# Minibinder variants against a bacterial cupin domain-containing protein

The target was a cupin domain-containing protein from bacteria.

Target sequence: MEARDIIKKLRLKPLEPEGGYFREIFRSEIEIDARQIRPEYDGMRALFTVIYYLITEDTSSAPHRLLSDEIWFFHTGDPVELLIASPQNKTRRIILGEDILDGQKFQAHIPAGWTQSARLFAVKRGFALVSTVVMPGFEEKDFSLVK

Starting minibinder: QPLSAETRRENIKAARFIKLILEVFQDILEDEDNEGDPDEEMEYMVESLESLAAAYPQFAAFLDQQIPKVIEALKEKRARQ

The predicted pose of the binder on its target:
């Protein structure tokens, strides 16, 4: 199974400017006034959104921030190196993958407002497939690249 | 004017990215057993190309040329049903 088979089967689209491929699987029909959670939101958001996300050897998740919390769920492929940093620049490195005996994780939480980036780690298959959940649900205005 | 090494590496990565998505489109077009919704298939291909053209202006002319090609190819596939 190769990256292009997954992209075809799941109809994954390019995700720009972040990088990689994605498809929104679910957007909650329940909406909330996200200003009640944080004043930075401009109004209503879906309660949560879920995507498939695919990183390939020629792509990565570029450094960025979201206003919302995000959880990554590893499904299959090469392990993923996820780098996150608090607003005070305290950094953490998480390896998502199947080798739990070697400290890899199936899940990682990225707190709201933290910087995040991701890339394949120890490339053998040339891809990694994850799901991510964003709460409150994703809107483009909640996303910013980090320079 | 010569391109920087960094710019050349970025162009190579972008070209591979574009090539991969075009190969996926060809696989879909050649798959006669695919019974996906034709309007959703067209939207998928066109939106993918538009997103890439916006992200990679150096390839935008090439990517824009692919849009009418994928539309025509999908119409021809539908006609064969």
């Amino acid at each position: 199974m190769e990256a292009r088979d997954i992209i075809k089967k799941l109809r994954l689209k390019p995700l720009e400017p972040e990088g990689g491929y994605f498809r929104e699987i679910f957007r909650s029909e329940i909406e909330i006034d996200a200003r009640q959670i944080r004043p930075e939101y401009d109004g209503m958001r879906a309660l949560f959104t879920v995507i498939y996300y695919l990183i390939t050897e020629d792509t990565s998740s570029a450094p960025h921030r979201l206003l919302s919390d995000e959880i990554w769920f590893f499904h299959t492929g090469d392990p993923v190196e996820l780098l996150i940093a608090s607003p005070q620049n305290k950094t953490r490195r998480i390896i998502l993958g199947e080798d739990i005996l070697d400290g890899q994780k199936f899940q990682a939480h990225i707190p709201a407002g933290w910087t995040q980036s991701a890339r394949l780690f120890a490339v053998k298959r040339g891809f990694a497939l994850v799901s991510t959940v964003v709460m409150p649900g994703f809107e483009e205005k909640d996303f910013s690249l980090v320079k | 004017q010569p391109l920087s090494a960094e710019t050349r590496r970025e162009n190579i990565k972008a070209a591979r990215f574009i090539k991969l998505i075009l190969e996926v489109f060809q696989d879909i077009l050649e798959d006669e057993d695919n019974e996906g919704d034709p309007d959703e298939e067209m939207e998928y291909m066109v939106e993918s190309l538009e997103s890439l053209a916006a992200a990679y202006p150096q390839f935008a002319a090439f990517l824009d040329q692919q849009i009418p090609k994928v539309i025509e190819a999908l119409k021809e596939k539908r006609a064969r049903q």

Every structure and binding outcome here came from prediction, with no experimental measurement behind it.

## 1. L20P/S48M

Computed binding went down sharply with L20P/S48M. In the parent sequence, Leu20 of the binder's first helix lay against the target's Arg4, Ile7 and Tyr21, while Ser48 in the second helix only grazed target Lys13 and Pro14. The variant could not be placed reliably on the target, so its new contacts were unknown. Proline lacks the backbone NH that a helix needs, and methionine demands much more room than serine. Either mutation could have been responsible.

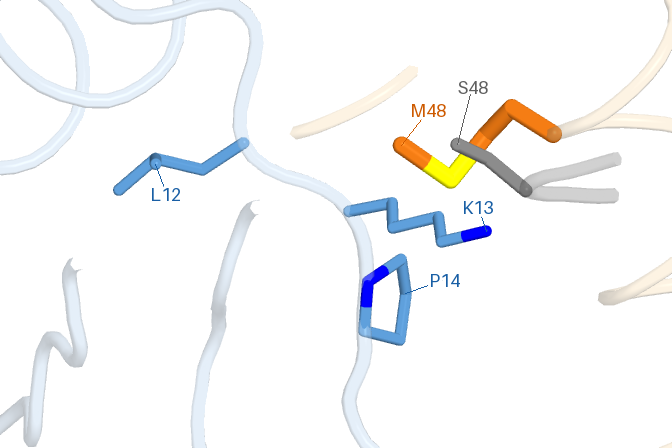
Close-up of S48M by target Leu12, Lys13 and Pro14, with the old side chain in gray, the new one in orange and target residues in blue. These views use one predicted model apiece and draw its polar contacts as dashes; the discussion ignores those that don't recur across predictions.

## 2. E47Q/L52N

The E47Q/L52N variant was a far poorer predicted binder than the parent sequence. Both mutations fell in the second helix, where Glu47 had formed a salt bridge with target Lys13 and Leu52 had rested against target Pro14. No trustworthy binding arrangement emerged. Glutamine removed the charge that complemented the lysine, and asparagine put a polar amide where a hydrocarbon side chain had met the proline ring. Both were plausible costs, but their shares could not be separated.

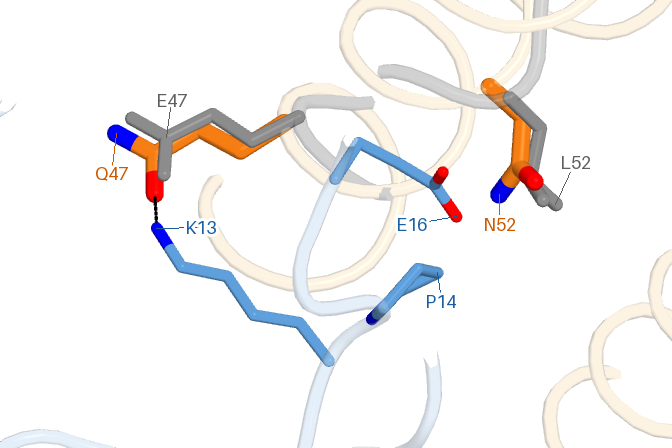
E47Q and L52N, shown with target Lys13, Pro14 and Glu16.

## 3. D31Q/S48L

With D31Q/S48L, predicted affinity was much lower. Asp31, in the loop after the binder's first helix, had paired with target Lys8, and neutral glutamine could not preserve that salt bridge. Leucine added bulk at binder position 48, near target Lys13 and Pro14. Again the modelled complex was too uncertain to interpret. This was the second variant to fare badly with a large residue at 48, which suggested limited space there, although each carried another potentially damaging mutation.

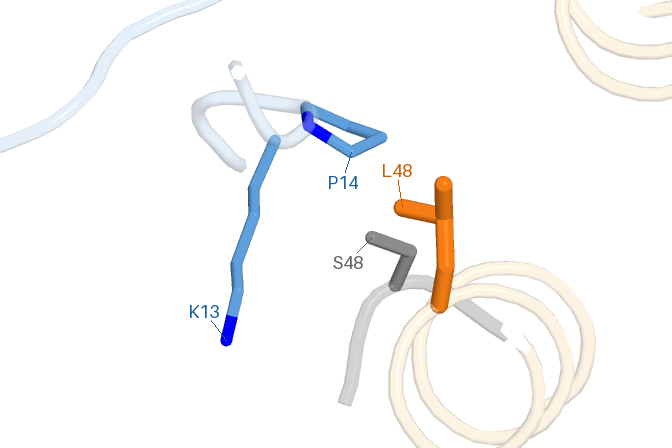
S48L beside target Lys13 and Pro14.

## 4. E41D

E41D raised computed binding, and the variant became the parent sequence. Glu41 in the second helix had formed a salt bridge with target Arg11, and aspartate kept it with a side chain shorter by a methylene group. Elsewhere, binder Glu23 gained close contact with target Arg4. The shorter acid may have held its carboxylate in a better position with less flexibility to lose, but the largely unchanged contacts did not establish a cause.

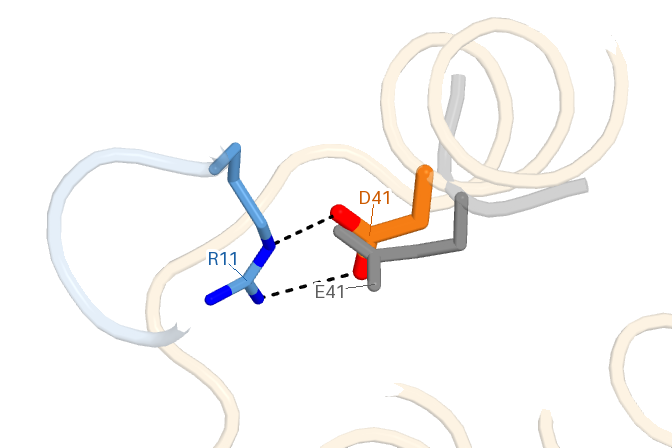
E41D and target Arg11.

## 5. D27Q

Predicted affinity stayed about level with D27Q, and the parent sequence was retained. Asp27 in the first helix had made a salt bridge with target Arg4 and leaned against target Lys8. Glutamine kept the lysine contact but gave up the bridge, and binder Glu23 lost its snug fit against Arg4. The charge at 27 therefore appeared dispensable in this background, perhaps because an ion pair exposed to water often contributes little net energy.

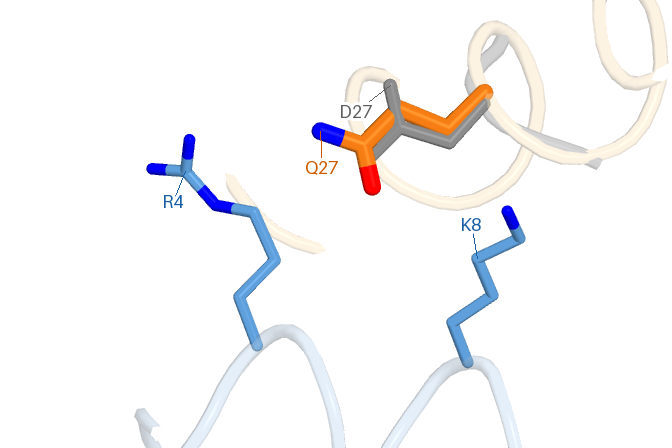
D27Q with target Arg4 and Lys8.

## 6. S51T

S51T gave a far better predicted binder and was carried forward. Ser51 in the second helix had only brushed target Pro14, whereas threonine sat against both Pro14 and Glu16 of the target. Binder Ile21 also came into contact with target Tyr21. Threonine keeps serine's hydroxyl and adds a methyl group, so the likely explanation was that it filled a small gap beside the proline ring while remaining polar enough for the neighboring glutamate.

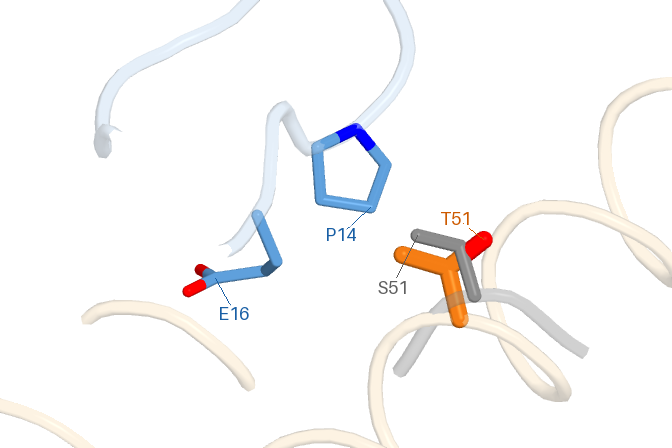
S51T alongside target Pro14 and Glu16.

## 7. L52M

Computed binding went down with L52M, so the mutation was dropped. Methionine at this second-helix position still touched target Pro14, as leucine had, and the contacts alone did not account for the decline. Branched leucine may have matched the ring more closely than a longer, more flexible chain could. Together with the variant containing L52N, this suggested a preference for leucine that went beyond hydrophobicity.

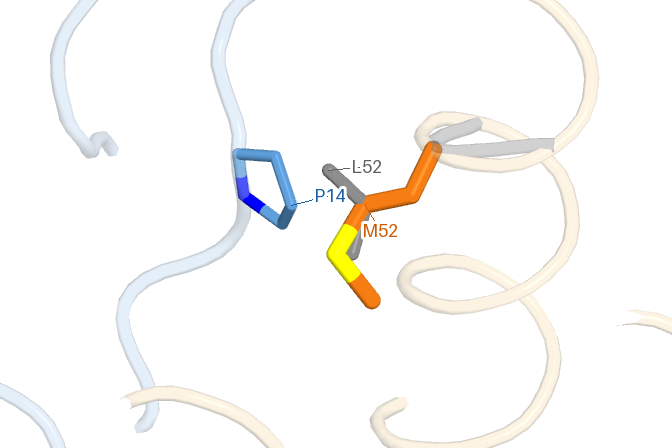
L52M next to target Pro14.

## 8. Y44H/L52I

Predicted affinity was far lower for Y44H/L52I, and neither mutation was kept. Tyr44 in the second helix had lain along target Arg11, Leu12 and Lys13 and hydrogen-bonded to the Leu12 backbone. Histidine made hydrogen bonds to the backbone of Arg11 and Leu12 and stayed against Arg11 and Lys13, but no longer nestled against Leu12. Ile52 still met target Pro14. Nearby, binder Asp27 and Asp31 lost close contact with target Lys8, as did binder Ile28 with target Arg11.

The added backbone bonding thus came with a looser interface. The smaller ring at 44 may have covered the surface less well, or isoleucine's branching near the backbone may have fitted poorly at 52.

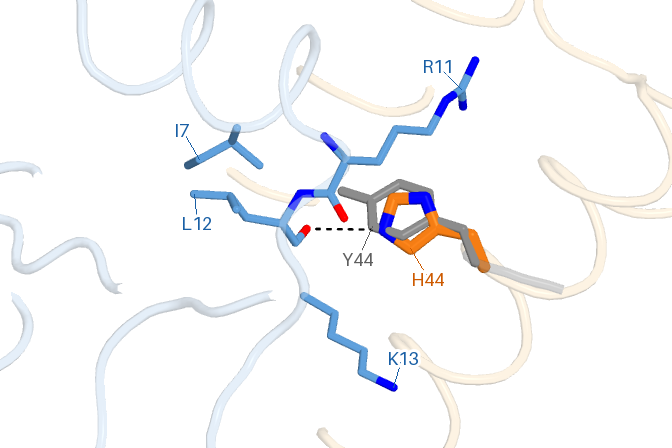
Y44H among target Ile7, Arg11, Leu12 and Lys13.

## 9. I28Q

I28Q made a poorer predicted binder than the parent sequence and was set aside. Ile28, late in the first helix, had fitted against target Lys8 and Arg11, which glutamine scarcely reached. Binder Asp27 switched its salt bridge from target Arg4 to Lys8, while binder Glu23 and Asp31 lost close contact with Arg4 and Lys8, respectively. Lysine and arginine have long hydrocarbon stems beneath their charges, and isoleucine probably suited those stems better than a polar amide did.

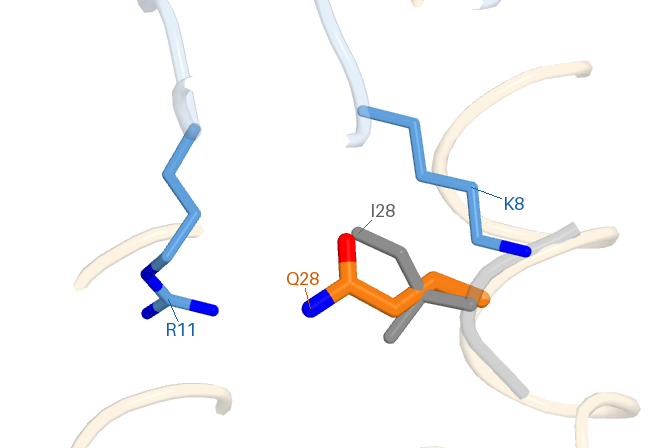
I28Q with target Lys8 and Arg11.

## 10. Y44F

Y44F lowered computed binding, leaving the parent sequence in place. Phenylalanine preserved the ring's contacts with target Arg11, Leu12 and Lys13, but without the hydroxyl it lost the hydrogen bond to the Leu12 backbone. Binder Ile21 also drew away from target Pro14 and Tyr21, and binder Glu23 fitted less closely against target Arg4. A new salt bridge between binder Glu40 and target Arg23 did not compensate. Read alongside the histidine variant, this suggested that position 44 benefited from tyrosine's combination of a broad ring and a hydrogen-bonding tip.

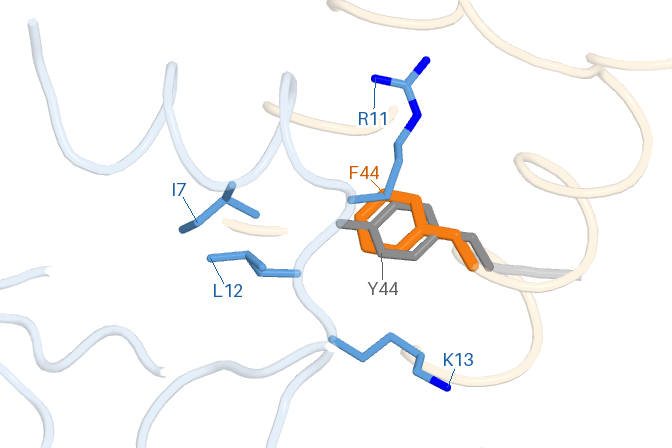
Y44F, drawn with target Ile7, Arg11, Leu12 and Lys13.

## 11. R16Y

The R16Y variant had much lower predicted affinity and was discarded. Arg16 in the binder's first helix had lain against target Asp58, with which it formed a salt bridge in the starting design. Tyrosine made only glancing contact with that aspartate. The binder also moved on the target, and its Glu23 and Val24 lost close contact with target Arg4. A long, positive side chain facing Asp58 probably helped set the position of the whole helix, a role the neutral ring could not fill.

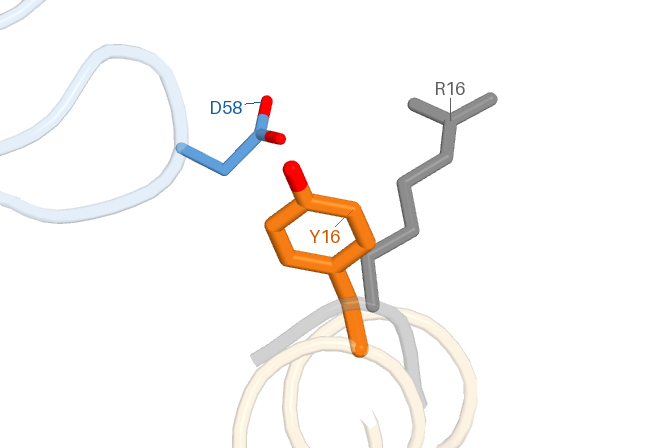
R16Y and target Asp58.

## 12. F17T/N34D

Computed binding went up with F17T/N34D, which became the new parent sequence. Phe17 in the first helix had contacted target Pro14, Tyr21 and Thr59, and the smaller threonine retained only Tyr21. In the binder's loop, Asn34 had hydrogen-bonded to target Arg11, and aspartate turned this into a salt bridge. Binder Leu20 gained contact with target Tyr21, while binder Ile21 lost it. Binder Thr51 eased away from target Pro14, and a salt bridge between binder Glu35 and target Lys9 disappeared.

The stronger attraction to Arg11 may have outweighed these losses, or removing the bulky ring may have let the helix settle better. Neither mutation was tested alone, so the gain belonged to the pair.

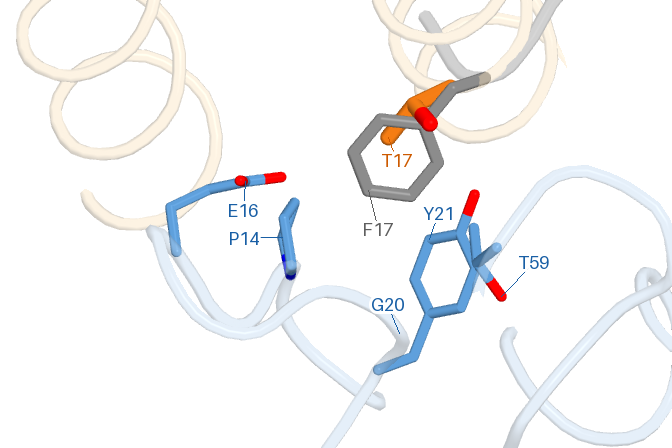
F17T with target Pro14, Glu16, Gly20, Tyr21 and Thr59.

## 13. Y56H

Y56H left computed binding essentially unchanged and was not adopted. Tyr56, in the loop after the second helix, had both hydrogen-bonded to target Glu16 and rested against it. Histidine kept only the hydrogen bond. A polar partner for the glutamate seemed sufficient here, with the larger ring adding little.

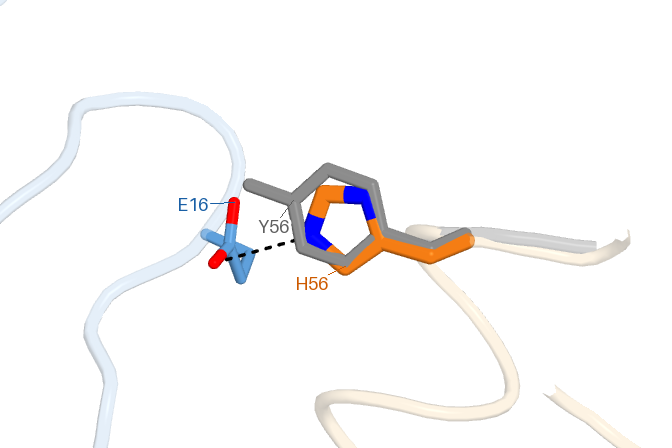
Y56H beside target Glu16.

## 14. G36I

Predicted affinity with G36I was similar to that of the parent sequence, which was kept. Gly36, in the loop between the first two helices, had made little contact with target Arg11, and isoleucine reached far enough to lie against it. Any benefit may have been offset by the loss of glycine's backbone freedom, or Arg11 may already have been adequately covered.

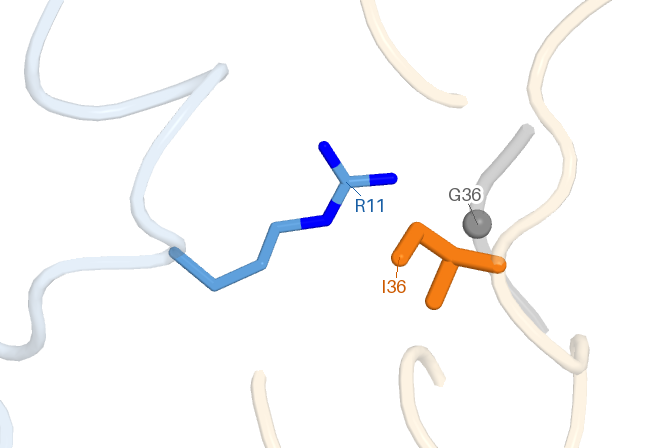
G36I and target Arg11.

## 15. D64K

D64K made no appreciable difference to computed binding and was not carried forward. Neither aspartate nor lysine at this third-helix position had a persistent contact with the target. The charge reversal was presumably too far from the interface to matter.

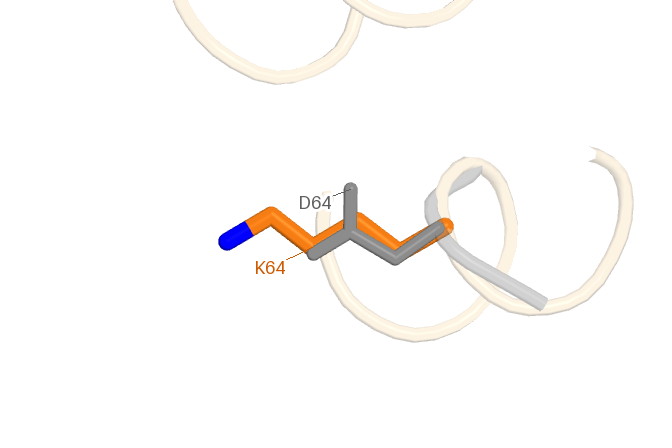
D64K, with no target residue near enough to be drawn.

## 16. I21T

The I21T variant was about as good a predicted binder as the parent sequence and did not replace it. Ile21 in the binder's first helix had touched target Pro14. Threonine gave up that contact and hydrogen-bonded to target Tyr21, which also gained a backbone hydrogen bond with binder Thr17. The new polar interactions apparently balanced the lost nonpolar one.

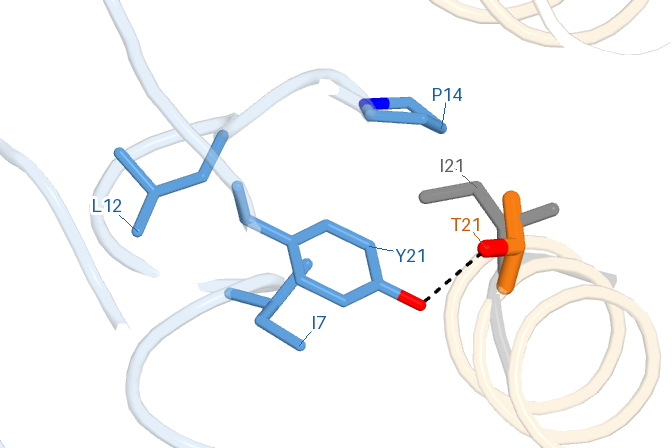
I21T among target Ile7, Leu12, Pro14 and Tyr21.

## 17. E23K

Computed binding held roughly steady with E23K, so the parent sequence stood. Glu23 in the first helix had lain against target Arg4 and formed a salt bridge with it. Lysine kept the contact but brought a positive charge near the arginine. As with D27Q, losing a bridge to Arg4 had little effect. The flexible lysine may have kept its charged tip in water, and binder Asp27 was still available to pair with Arg4.

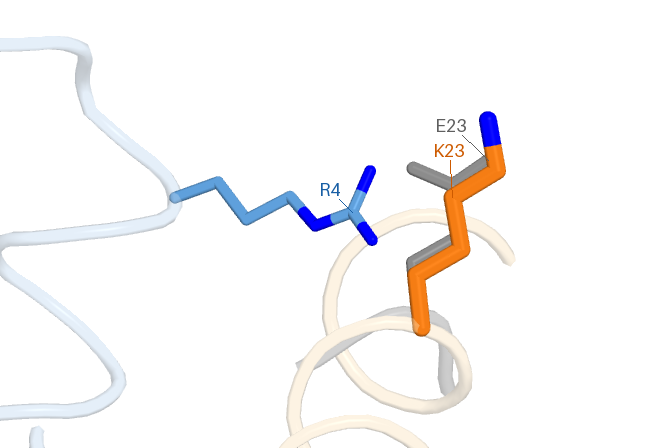
E23K next to target Arg4.

## 18. V24A/Y56H

V24A/Y56H had about the same predicted affinity as the parent sequence and was not taken forward. Val24 in the first helix had contacted target Arg4, Ile7 and Lys8, and alanine retained Ile7 and Lys8. His56 again kept only the hydrogen bond to target Glu16. Target Tyr21 gained contact with binder Ile21 and a backbone hydrogen bond with binder Thr17. Meanwhile, binder Glu23 loosened against target Arg4, and binder Asp27 approached the similarly negative target Asp5. Since Y56H alone had been neutral, alanine appeared tolerable at 24, perhaps through these small adjustments.

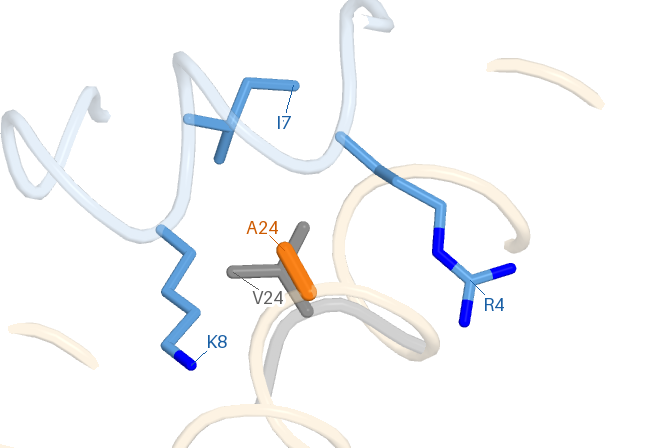
V24A with target Arg4, Ile7 and Lys8.

## The final design

The best design was the variant from section 12, carrying F17T/N34D/E41D/S51T relative to the start. It was a far better predicted binder than the starting design, and its interface was modelled with confidence.

Final sequence: QPLSAETRRENIKAARTIKLILEVFQDILEDEDDEGDPDEDMEYMVESLETLAAAYPQFAAFLDQQIPKVIEALKEKRARQ

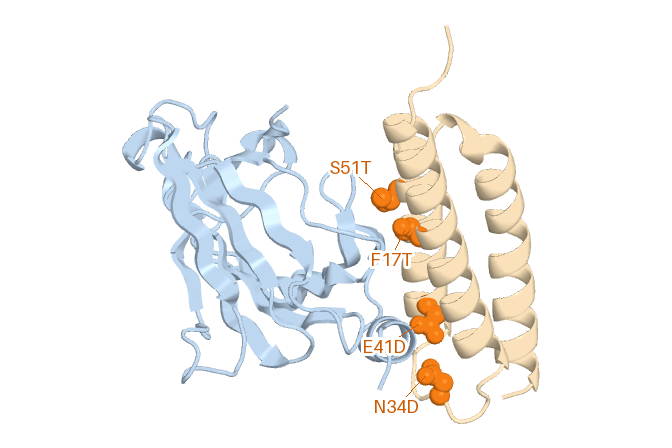
The whole final complex, with the target in pale blue, the binder in pale orange and side chains that differ from the start as orange spheres.

## What the predictions favored

The predictions favored a close fit along the target's Arg11 to Pro14 stretch. On the binder, that meant tyrosine at 44 for its ring and its hydrogen bond to the target backbone, leucine at 52 against target Pro14, and hydrophobic isoleucine at 28 against target Lys8 and Arg11. Threonine at 51, beside target Glu16, gave the largest predicted gain. Binder Leu20 and Val24 covered the area around target Ile7, although alanine was tolerated at 24.

Among the charges, the best-supported choices were binder Arg16 facing target Asp58 and binder Asp41 facing target Arg11. Binder Asp34 also paired with Arg11, but was favored only in combination with Thr17. Binder Asp31 and Glu47, bridging to target Lys8 and Lys13, were prudent to keep, though never tested alone. Binder positions 21, 23, 27, 36, 56 and 64 accepted the substitutions tried with little change.

The predictions argued against tyrosine at binder position 16, glutamine at 28, phenylalanine at 44 and methionine at 52. Proline at 20, bulky residues at 48, histidine at 44 and asparagine or isoleucine at 52 also warranted caution, though the evidence came only from paired mutations.